Tuning a minibinder against an extensin-like domain

The surface this binder covers is mostly loops, with a few strand residues among them. It belongs to an extensin-like C-terminal domain-containing protein, and it offers an exposed valine, several histidines and a mix of positive and negative charges. The helical, 93-residue minibinder meets it mainly through its second and third helices.

Target sequence: MNRLAVCAAVTVSAIALSAGQAATADPSPGRHGQAARHHAPAKPASESARLARSVLNAKGITYAKAHVSGTDKASLPQQNLVDVSNERLAKTSPWGHKKGARVALDTRMLNGVLRLGTQYHYKFEISEFVGGRHSRTSKHYAGRAVDVTWINGRHVGKRADHRGLMNACRKLGATLVLGPGDKDHDTHVHCQW

Starting binder: MISKEFKDIIEEIKELVKDSVYPESFLGELIEILSEFYEGGDDTVEEEIELVKNMIKTVKKHKEENPDADQDKYEELIELLEKLLKILEKAAK

The predicted pose of the binder on its target:
């Protein structure tokens, strides 16, 4: 009996926000045309914020509106992306094995999700990033996994082309991909990086 | 404290959701939770009760919001979840 390995180490990141500004200094009166730097330029958006914004702007990506394990709008998958797109951490739900945590979303995962839409042309619905209830060692709590429940207007397990999307996740570098035929994944696809 | 009856109900739920039309995205999370119950997670019985109550609430709400979907299959799912809840509530005594 083969059982797929399920759990890698969960990484909880306390994100040190980028605070490095090039700020200084200088110049004095009397210099010939030399500009003083009197203010730092606005920081460019972090890679995770840019990718989260791009996923939010992707026309074919939709989001579940509820967790079955409880009610919390702050941990819904769309809100996870909104928070990260604004340089904040994604929030887990206030229940389950990782209550009320603040988690970075992994840029490999965000890039994979974006490219499922832009490179592989899937329309799909994301049911969870870090919110809801998952196993204690789930990569969802590390911001490294995504669950997909609808593909091109069809539910996973009910005529959705889950194999195509699963293969695309693998080509995009996912380290574990589970779906129909795998234990307890007959109704969704799980991709993690 | 996972009885055979409890495990059998979870297996019945897993089969039910494969064959039913549910136009909502919560089925993955539901199955993931029930699989953890099946295998013996580390929740207290009270935590398991709260999770099952939330599942029932969510499924009932979804049933009301989708009157054109298969109402009998929603009712079957709710009945099985209520059986799980009763078992858990007895275990909490």
């Amino acid at each position: 009996m083969n059982r797929l390995a399920v759990c890698a180490a969960v990484t909880v990141s306390a994100i040190a926000l980028s605070a490095g500004q090039a700020a200084t200094a200088d110049p004095s009166p009397g210099r010939h045309g030399q500009a003083a730097r009197h203010h730092a330029p606005a920081k460019p958006a972090s890679e995770s914020a840019r990718l989260a914004r791009s996923v939010l702007n992707a026309k074919g990506i939709t989001y579940a509106k509820a967790h079955v394990s409880g009610t919390d709008k702050a941990s819904l998958p769309q809100q996870n992306l909104v928070d990260v797109s604004n340089e904040r951490l994604a929030k887990t739900s206030p229940w389950g094995h990782k209550k009320g945590a603040r988690v970075a979303l992994d840029t490999r995962m965000l890039n994979g999700v974006l490219r499922l839409g832009t490179q592989y042309h899937y329309k799909f619905e994301i049911s969870e990033f870090v919110g809801g209830r998952h196993s204690r060692t789930s990569k969802h709590y590390a911001g490294r996994a995504v669950d997909v429940t609808w593909i091109n207007g069809r539910h996973v397990g009910k005529r959705a082309d889950h194999r195509g999307l699963m293969n695309a996740c693998r080509k995009l570098g996912a380290t574990l991909v589970l779906g129909p035929g795998d234990k307890d994944h007959d109704t969704h696809v799980h991709c993690q990086w | 404290m996972i009885s055979k009856e409890f495990k059998d109900i979870i297996e019945e739920i897993k089969e039910l959701v494969k064959d039913s039309v549910y136009p909502e995205s919560f089925l993955g999370e539901l199955i993931e939770i029930l699989s953890e119950f099946y295998e013996g997670g580390d929740d207290t019985v009270e935590e398991e009760i709260e999770l099952v109550k939330n599942m029932i609430k969510t499924v009932k709400k979804h049933k009301e919001e989708n009157p054109d979907a298969d109402q009998d299959k929603y009712e079957e799912l709710i009945e099985l979840l209520e059986k799980l809840l009763k078992i858990l509530e007895k275990a909490a005594k």

All structures and binding changes here are computed by a model, and none is measured. Each step mutates the parent, meaning the best binder so far.

1. Is F26A/L27Q/E36Q worth making? Binder F26 rests against target V68 and L27 against target T187, while E36 hydrogen-bonds to target H97 and forms a salt bridge with R133. Probably not: binding is predicted to fall. A26 still meets V68, Q27 moves to target H155, and Q36 holds R133 with only a hydrogen bond. Losing the charge pair may hurt, though the mutations aren't separated. The parent stays.

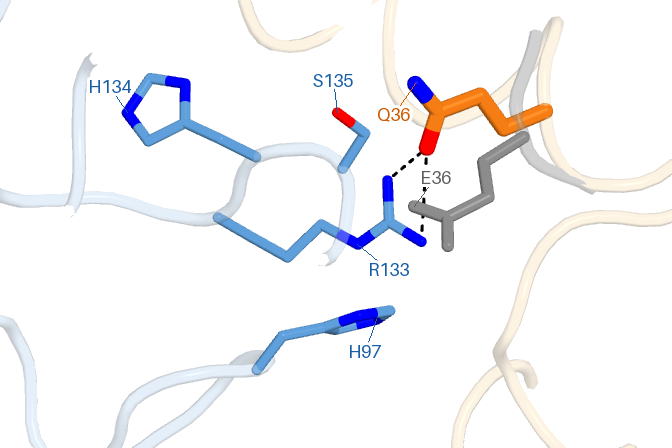
E36Q near target H97, R133, H134 and S135, with the old side chain gray, the new one orange and target residues blue. In every panel, a dashed line is a polar contact in that particular model; the text goes by what most predictions agree on, which may be fewer bonds.

2. Does S25L/G28R/I33M enhance affinity, reduce it or leave it alone? Binder S25 hydrogen-bonds to target E125 and T149, G28 grazes T187 and H188, and I33 lies against S69 and R133. It sharply reduces predicted affinity, and the model cannot place the variant with confidence. Large side chains at the formerly small positions 25 and 28 may crowd the interface.

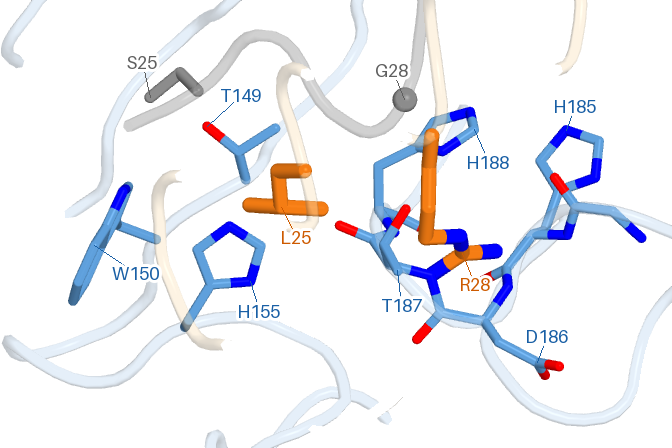
S25L and G28R laid onto the parent's pose, near target T149, H155, T187 and H188.

3. Should we expect L30I to keep, gain or lose binding? Binder L30, in helix 2, leans on target V68. It is likely to lose binding. I30 still reaches V68, but binder L27 leaves target T187 and binder E32 loses its hydrogen bond to target H134. Isoleucine branches closer to the backbone, which may nudge the helix out of place.

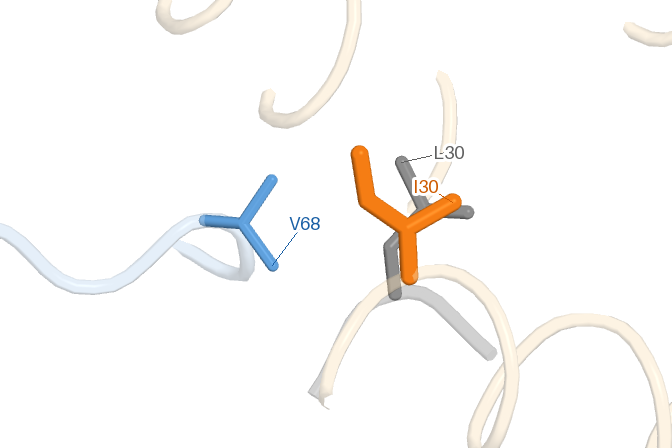
L30I beside target V68.

4. Would T58W pay off? Binder T58 touches target V68 from helix 3. Probably not; a steep fall in binding is predicted. W58 adds contact with target A66 and a hydrogen bond to the H67 backbone, but the backbone hydrogen bond between binder M55 and V68 disappears. The big ring may prop the chains apart, so extra contacts need not mean a better fit.

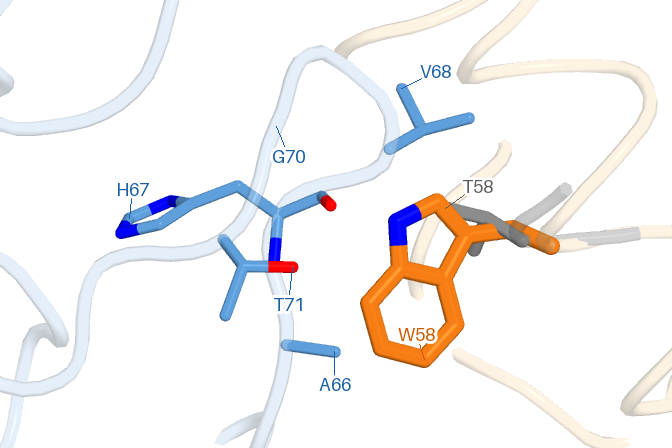
T58W among target A66, H67, V68, G70 and T71.

5. How would you classify F26Q/E32D/E47D? Binder F26 contacts target V68, E32 hydrogen-bonds to H134 and the S135 backbone, and E47 just brushes K99. It is predicted to be strongly affinity-reducing. The binder shifts, D32 lands by target T187 and H188 near the like-charged D186, and the salt bridge from binder K14 to target D184 breaks. No single mutation can be blamed.

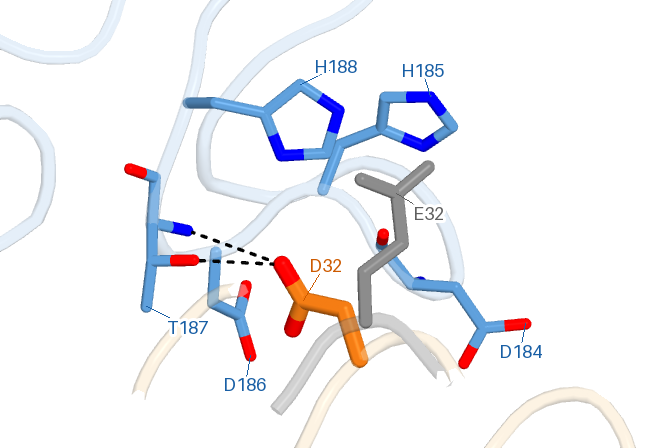
E32D near target D184, H185, D186, T187 and H188, with the old binder laid onto the new pose.

6. What happens to binding with Y22F/F26Y/E29D/M55K? Binder Y22 skims target W150 and H155, while F26 and M55 flank target V68. Binder E29 hydrogen-bonds to target S69 and the backbones of V68 and R133. Much of the binding is likely lost, and no reliable pose emerges. A shorter acid may not span those bonds, and lysine brings charge to a greasy patch.

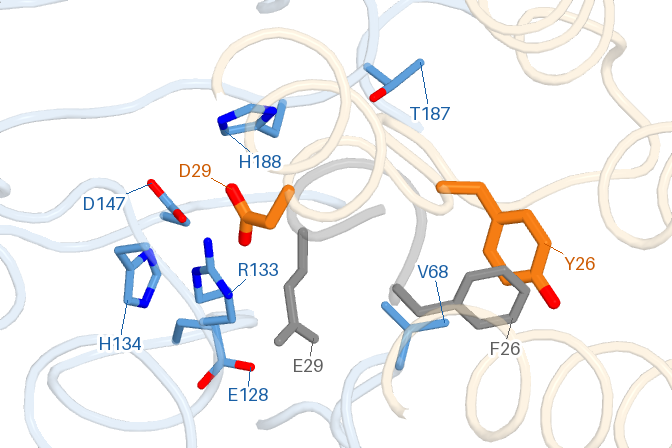
E29D and F26Y laid onto the parent's pose, near target V68, E128, R133 and D147.

7. Is E32T worth a try? Binder E32 bonds to target H134 and S135 but also sits near the negative D147. Not for binding; little change is expected. T32 makes no lasting contact with the target. Perhaps the lost hydrogen bonds and the relieved repulsion roughly cancel. The parent keeps E32.

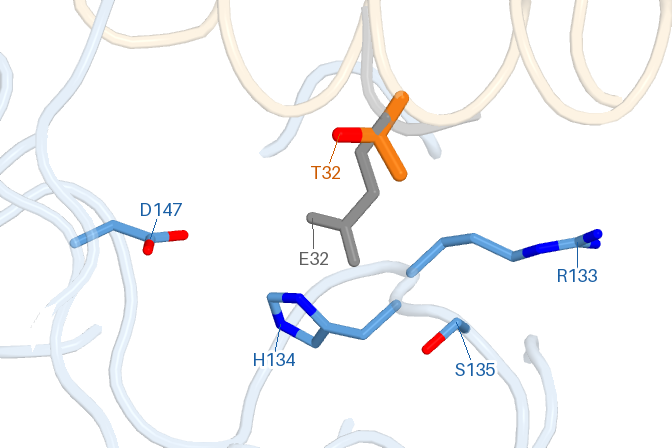
E32T near target R133, H134, S135 and D147.

8. Is P23D/D43E/N54Y enhancing, reducing or neutral? Binder P23 lightly touches target W150, D43 pairs with R133, and N54 nestles against S69 and G70, hydrogen-bonding to the S69 backbone. It is strongly reducing in the prediction, with no trustworthy placement. Tyrosine may be too bulky for that close approach, though either loop mutation could contribute.

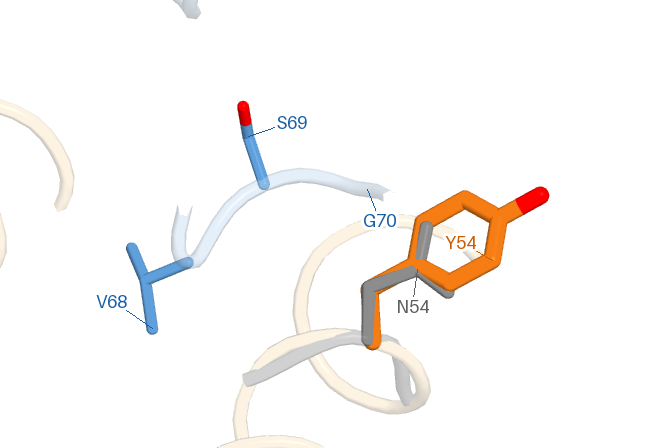
N54Y laid onto the parent's pose, beside target V68, S69 and G70.

9. Will F26L/L30E/E36D/A91E keep, gain or lose binding? Binder F26 and L30 both contact target V68, E36 engages H97 and R133, and A91 has no regular partner. It is likely to lose a great deal, and the model finds no convincing complex. One suspect is the charge that L30E puts beside the nonpolar valine.

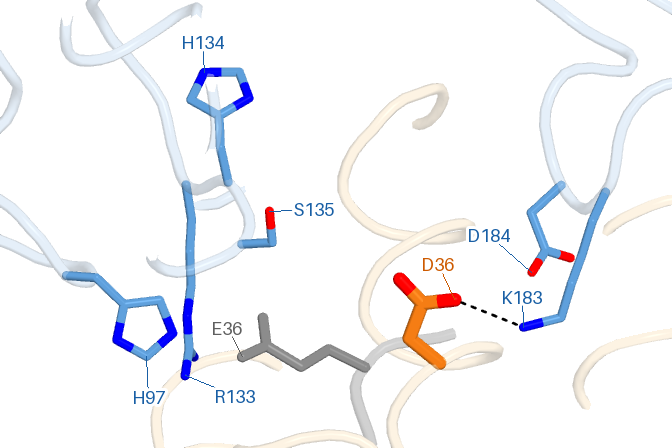
E36D near target H97, R133, S135, K183 and D184.

10. Is F26L/E36D/A91E worthwhile on its own? Again, binder F26 starts on target V68, E36 on H97 and R133, and A91 off the interface. Probably, yes: a gain is predicted, and this becomes the parent. L26 keeps the V68 contact, while D36 keeps the R133 salt bridge and settles against R133 and S135, perhaps more snugly. E91 finds no partner. The three share the credit, but the comparison pins step 9's collapse on L30E.

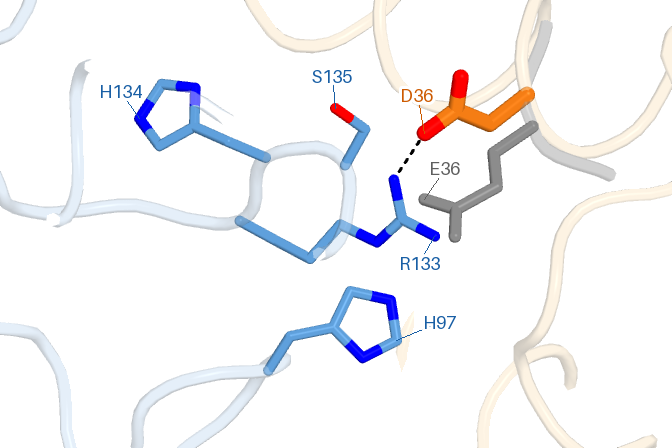
E36D near target H97, R133, H134 and S135.

11. Which category does V17I fall into? Binder V17, in helix 1, only grazes target K158. It is predicted to be affinity-enhancing, and is carried forward. The I17 backbone hydrogen-bonds to K158, and the backbone of binder G28 bonds to target T187 and H188. Binder E29 trades target V68 and S69 for S127. These changes are indirect, so the extra methyl group may work by reseating the binder.

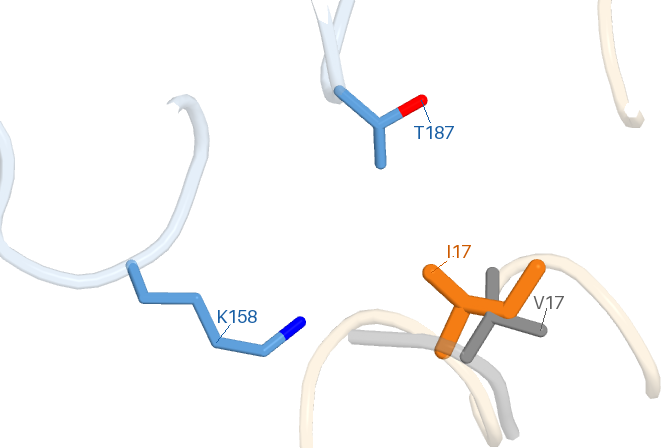
V17I near target K158 and T187.

12. How does binding fare with L26K/L27I/E39F? Binder L26 covers target A66 and V68, L27 lies at the edge of V68 and T187, and E39 forms a salt bridge with K183. A heavy loss is likely, and the pose becomes uncertain. A charge on the nonpolar patch and the removal of K183's acidic partner are both plausible causes.

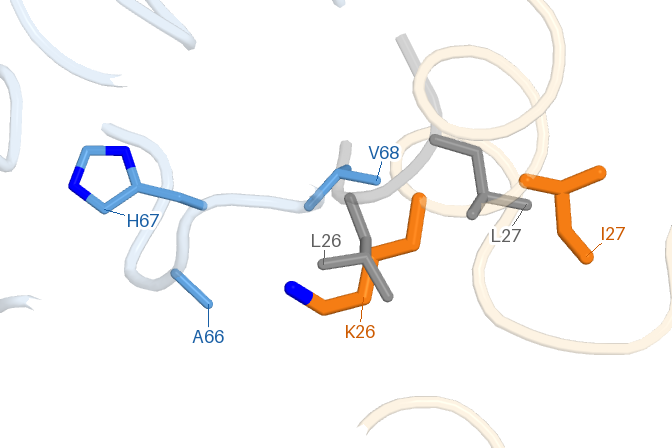
L26K and L27I near target A66, H67 and V68.

13. Would L26S/E29T/E39W be a good trade? Binder L26 sits on target A66 and V68, E29 bonds to S127 near the acidic E128 and D147, and E39 pairs with K183. Probably not; binding is predicted to plunge, with no dependable pose. Any relief from repulsion at position 29 seems outweighed by giving up leucine's cover, glutamate's reach or the salt bridge.

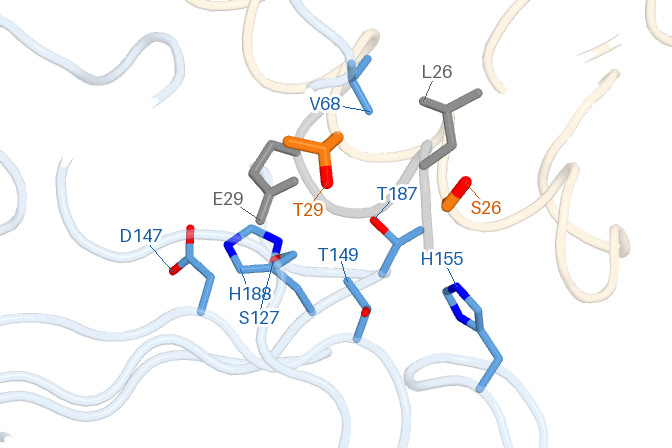
E29T and L26S near target V68, S127, D147 and T149.

14. Does L30I raise, lower or preserve affinity in this parent? Binder L30 still rests on target V68. It lowers predicted affinity by a wide margin. I30 keeps that contact, but hydrogen bonds from binder G28 to target H188 and binder E29 to target S127 vanish. As in step 3, side-chain shape seems to matter even when size and greasiness match.

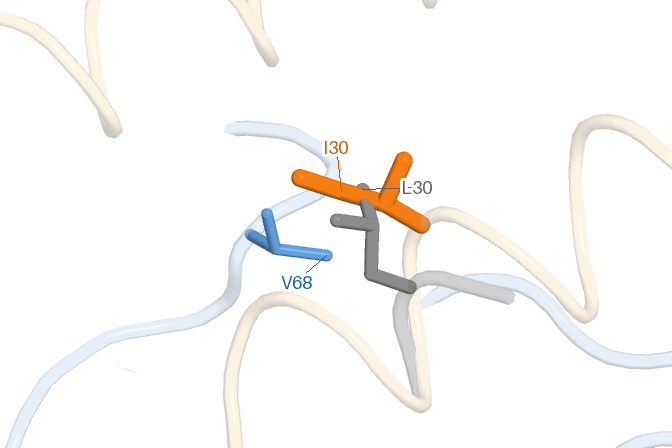
L30I beside target V68.

15. Is S20M/F37W/E39D/V59I expected to keep, gain or lose binding? The binder's S20 backbone bonds to target K158 and E39 pairs with K183, while F37 and V59 make no consistent contact. It is likely to gain, and becomes the parent. I59 reaches target V68, D39 preserves the salt bridge, and M20 and W37 just brush target K158 and R133, respectively. Binder E24 now lies against target W150 and H155, and E29 is back at V68 and S69. Fuller enclosure of V68 may help, but no mutation is isolated.

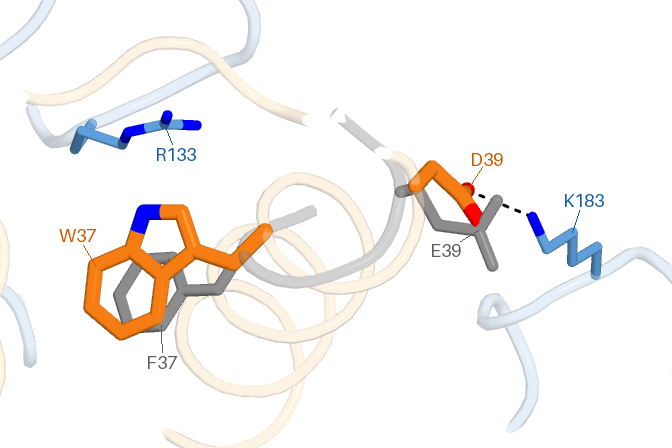
E39D and F37W near target R133 and K183.

16. Is there anything to gain from L26P/E29D/D39N? Binder L26 contacts target A66 and V68, E29 bonds to the V68, S69 and R133 backbones, and D39 pairs with K183. Probably not; a large drop is predicted. The pose shifts, D29 loses those bonds while sitting near target E128 and D147, and neutral N39 forms no salt bridge. Proline may also alter the start of helix 2.

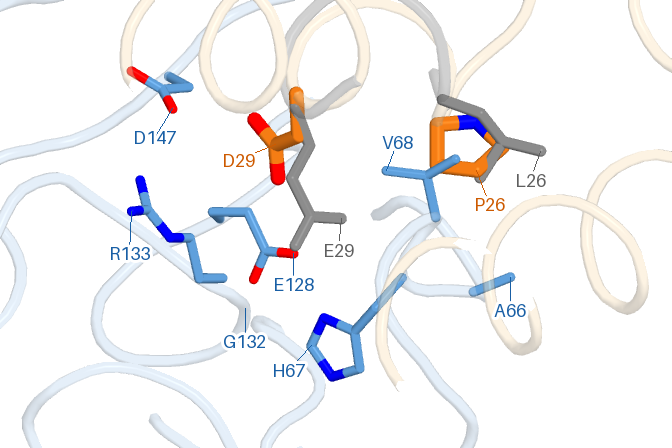
E29D and L26P near target A66, V68, E128, R133 and D147.

17. Where does S25G/L27A/L30E/W37Y belong: enhancing, reducing or neutral? Binder S25 hovers by target E125 and T149, L27 touches T187, L30 touches V68, and W37 skims R133. It is about neutral in the prediction, so the parent stays. The binder shifts, and G25 and A27 form backbone hydrogen bonds along the target's K65 to V68 stretch. E30 bonds to target S69 and the R133 backbone, much as E29 does in the parent. That new role may explain why L30E is tolerated here, unlike in step 9.

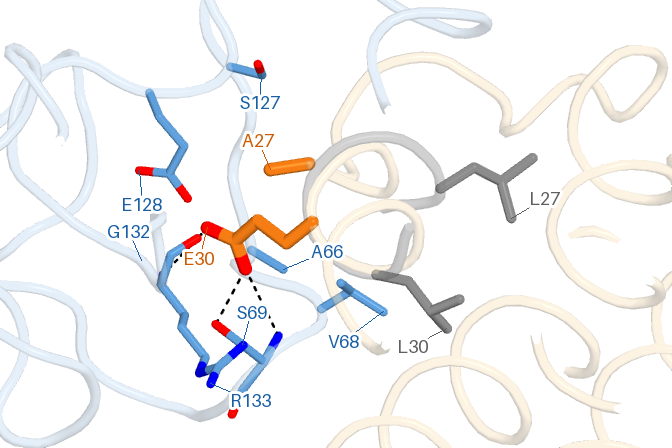
L30E and L27A near target A66, V68, S69, E128 and R133.

18. Does D43S hold, gain or lose binding? Binder D43, in the loop after helix 2, forms a salt bridge with target R133. It is likely to lose binding. S43 still hydrogen-bonds to R133, but binder D36 sits less closely against that arginine and binder D42 loses its bond to target H97. A neutral hydroxyl appears to be a poor substitute for the charge.

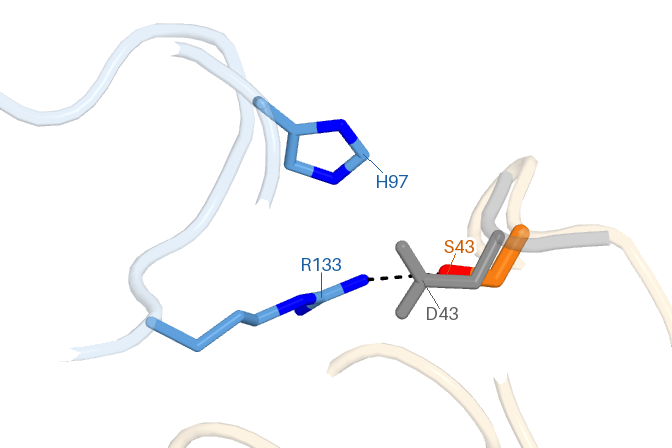
D43S near target H97 and R133.

The best design is the one from step 15, carrying V17I/S20M/F26L/E36D/F37W/E39D/V59I/A91E. Its interface is modelled with confidence, and it is predicted to bind far better than the starting binder.

Final binder: MISKEFKDIIEEIKELIKDMVYPESLLGELIEILSDWYDGGDDTVEEEIELVKNMIKTIKKHKEENPDADQDKYEELIELLEKLLKILEKEAK

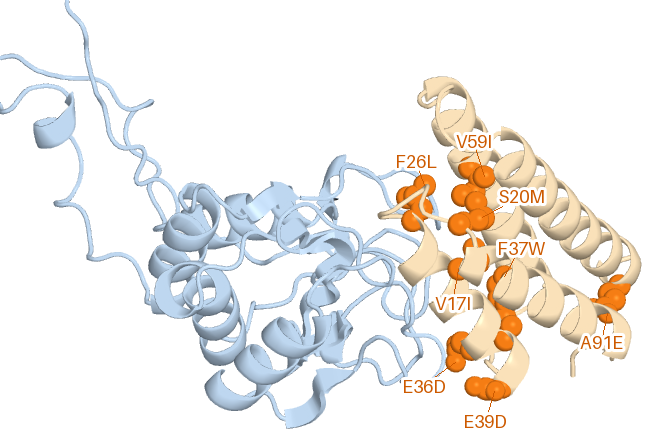
The final complex, with the target pale blue, the binder pale orange and side chains that differ from the start as orange spheres.

So what does this target want? The predictions favor a close, largely nonpolar cradle for target V68, built from binder L26, L30, M55, T58 and I59. They prefer leucine to isoleucine at 30 and disfavor tryptophan at 58. Glutamate at 30 is tolerated only alongside other mutations and a shifted pose.

Around that cradle, the predictions favor acids facing the target's positive charges: binder D36 and D43 at R133, D39 at K183 and D42 at R136. Binder K14 reverses the arrangement with target D184. The evidence is most direct for D43, and aspartate serves well at 36 and 39. Binder E29 and N54 supply hydrogen bonds around target S69, and isoleucine is favored at 17, whereas E32 can give way to threonine at little predicted cost.

The mutations to be wary of shorten E29, remove the charge at 36 or 39, or add bulk at 25, 28 or 54. Each appears only in combinations predicted to weaken binding, so its individual cost remains uncertain.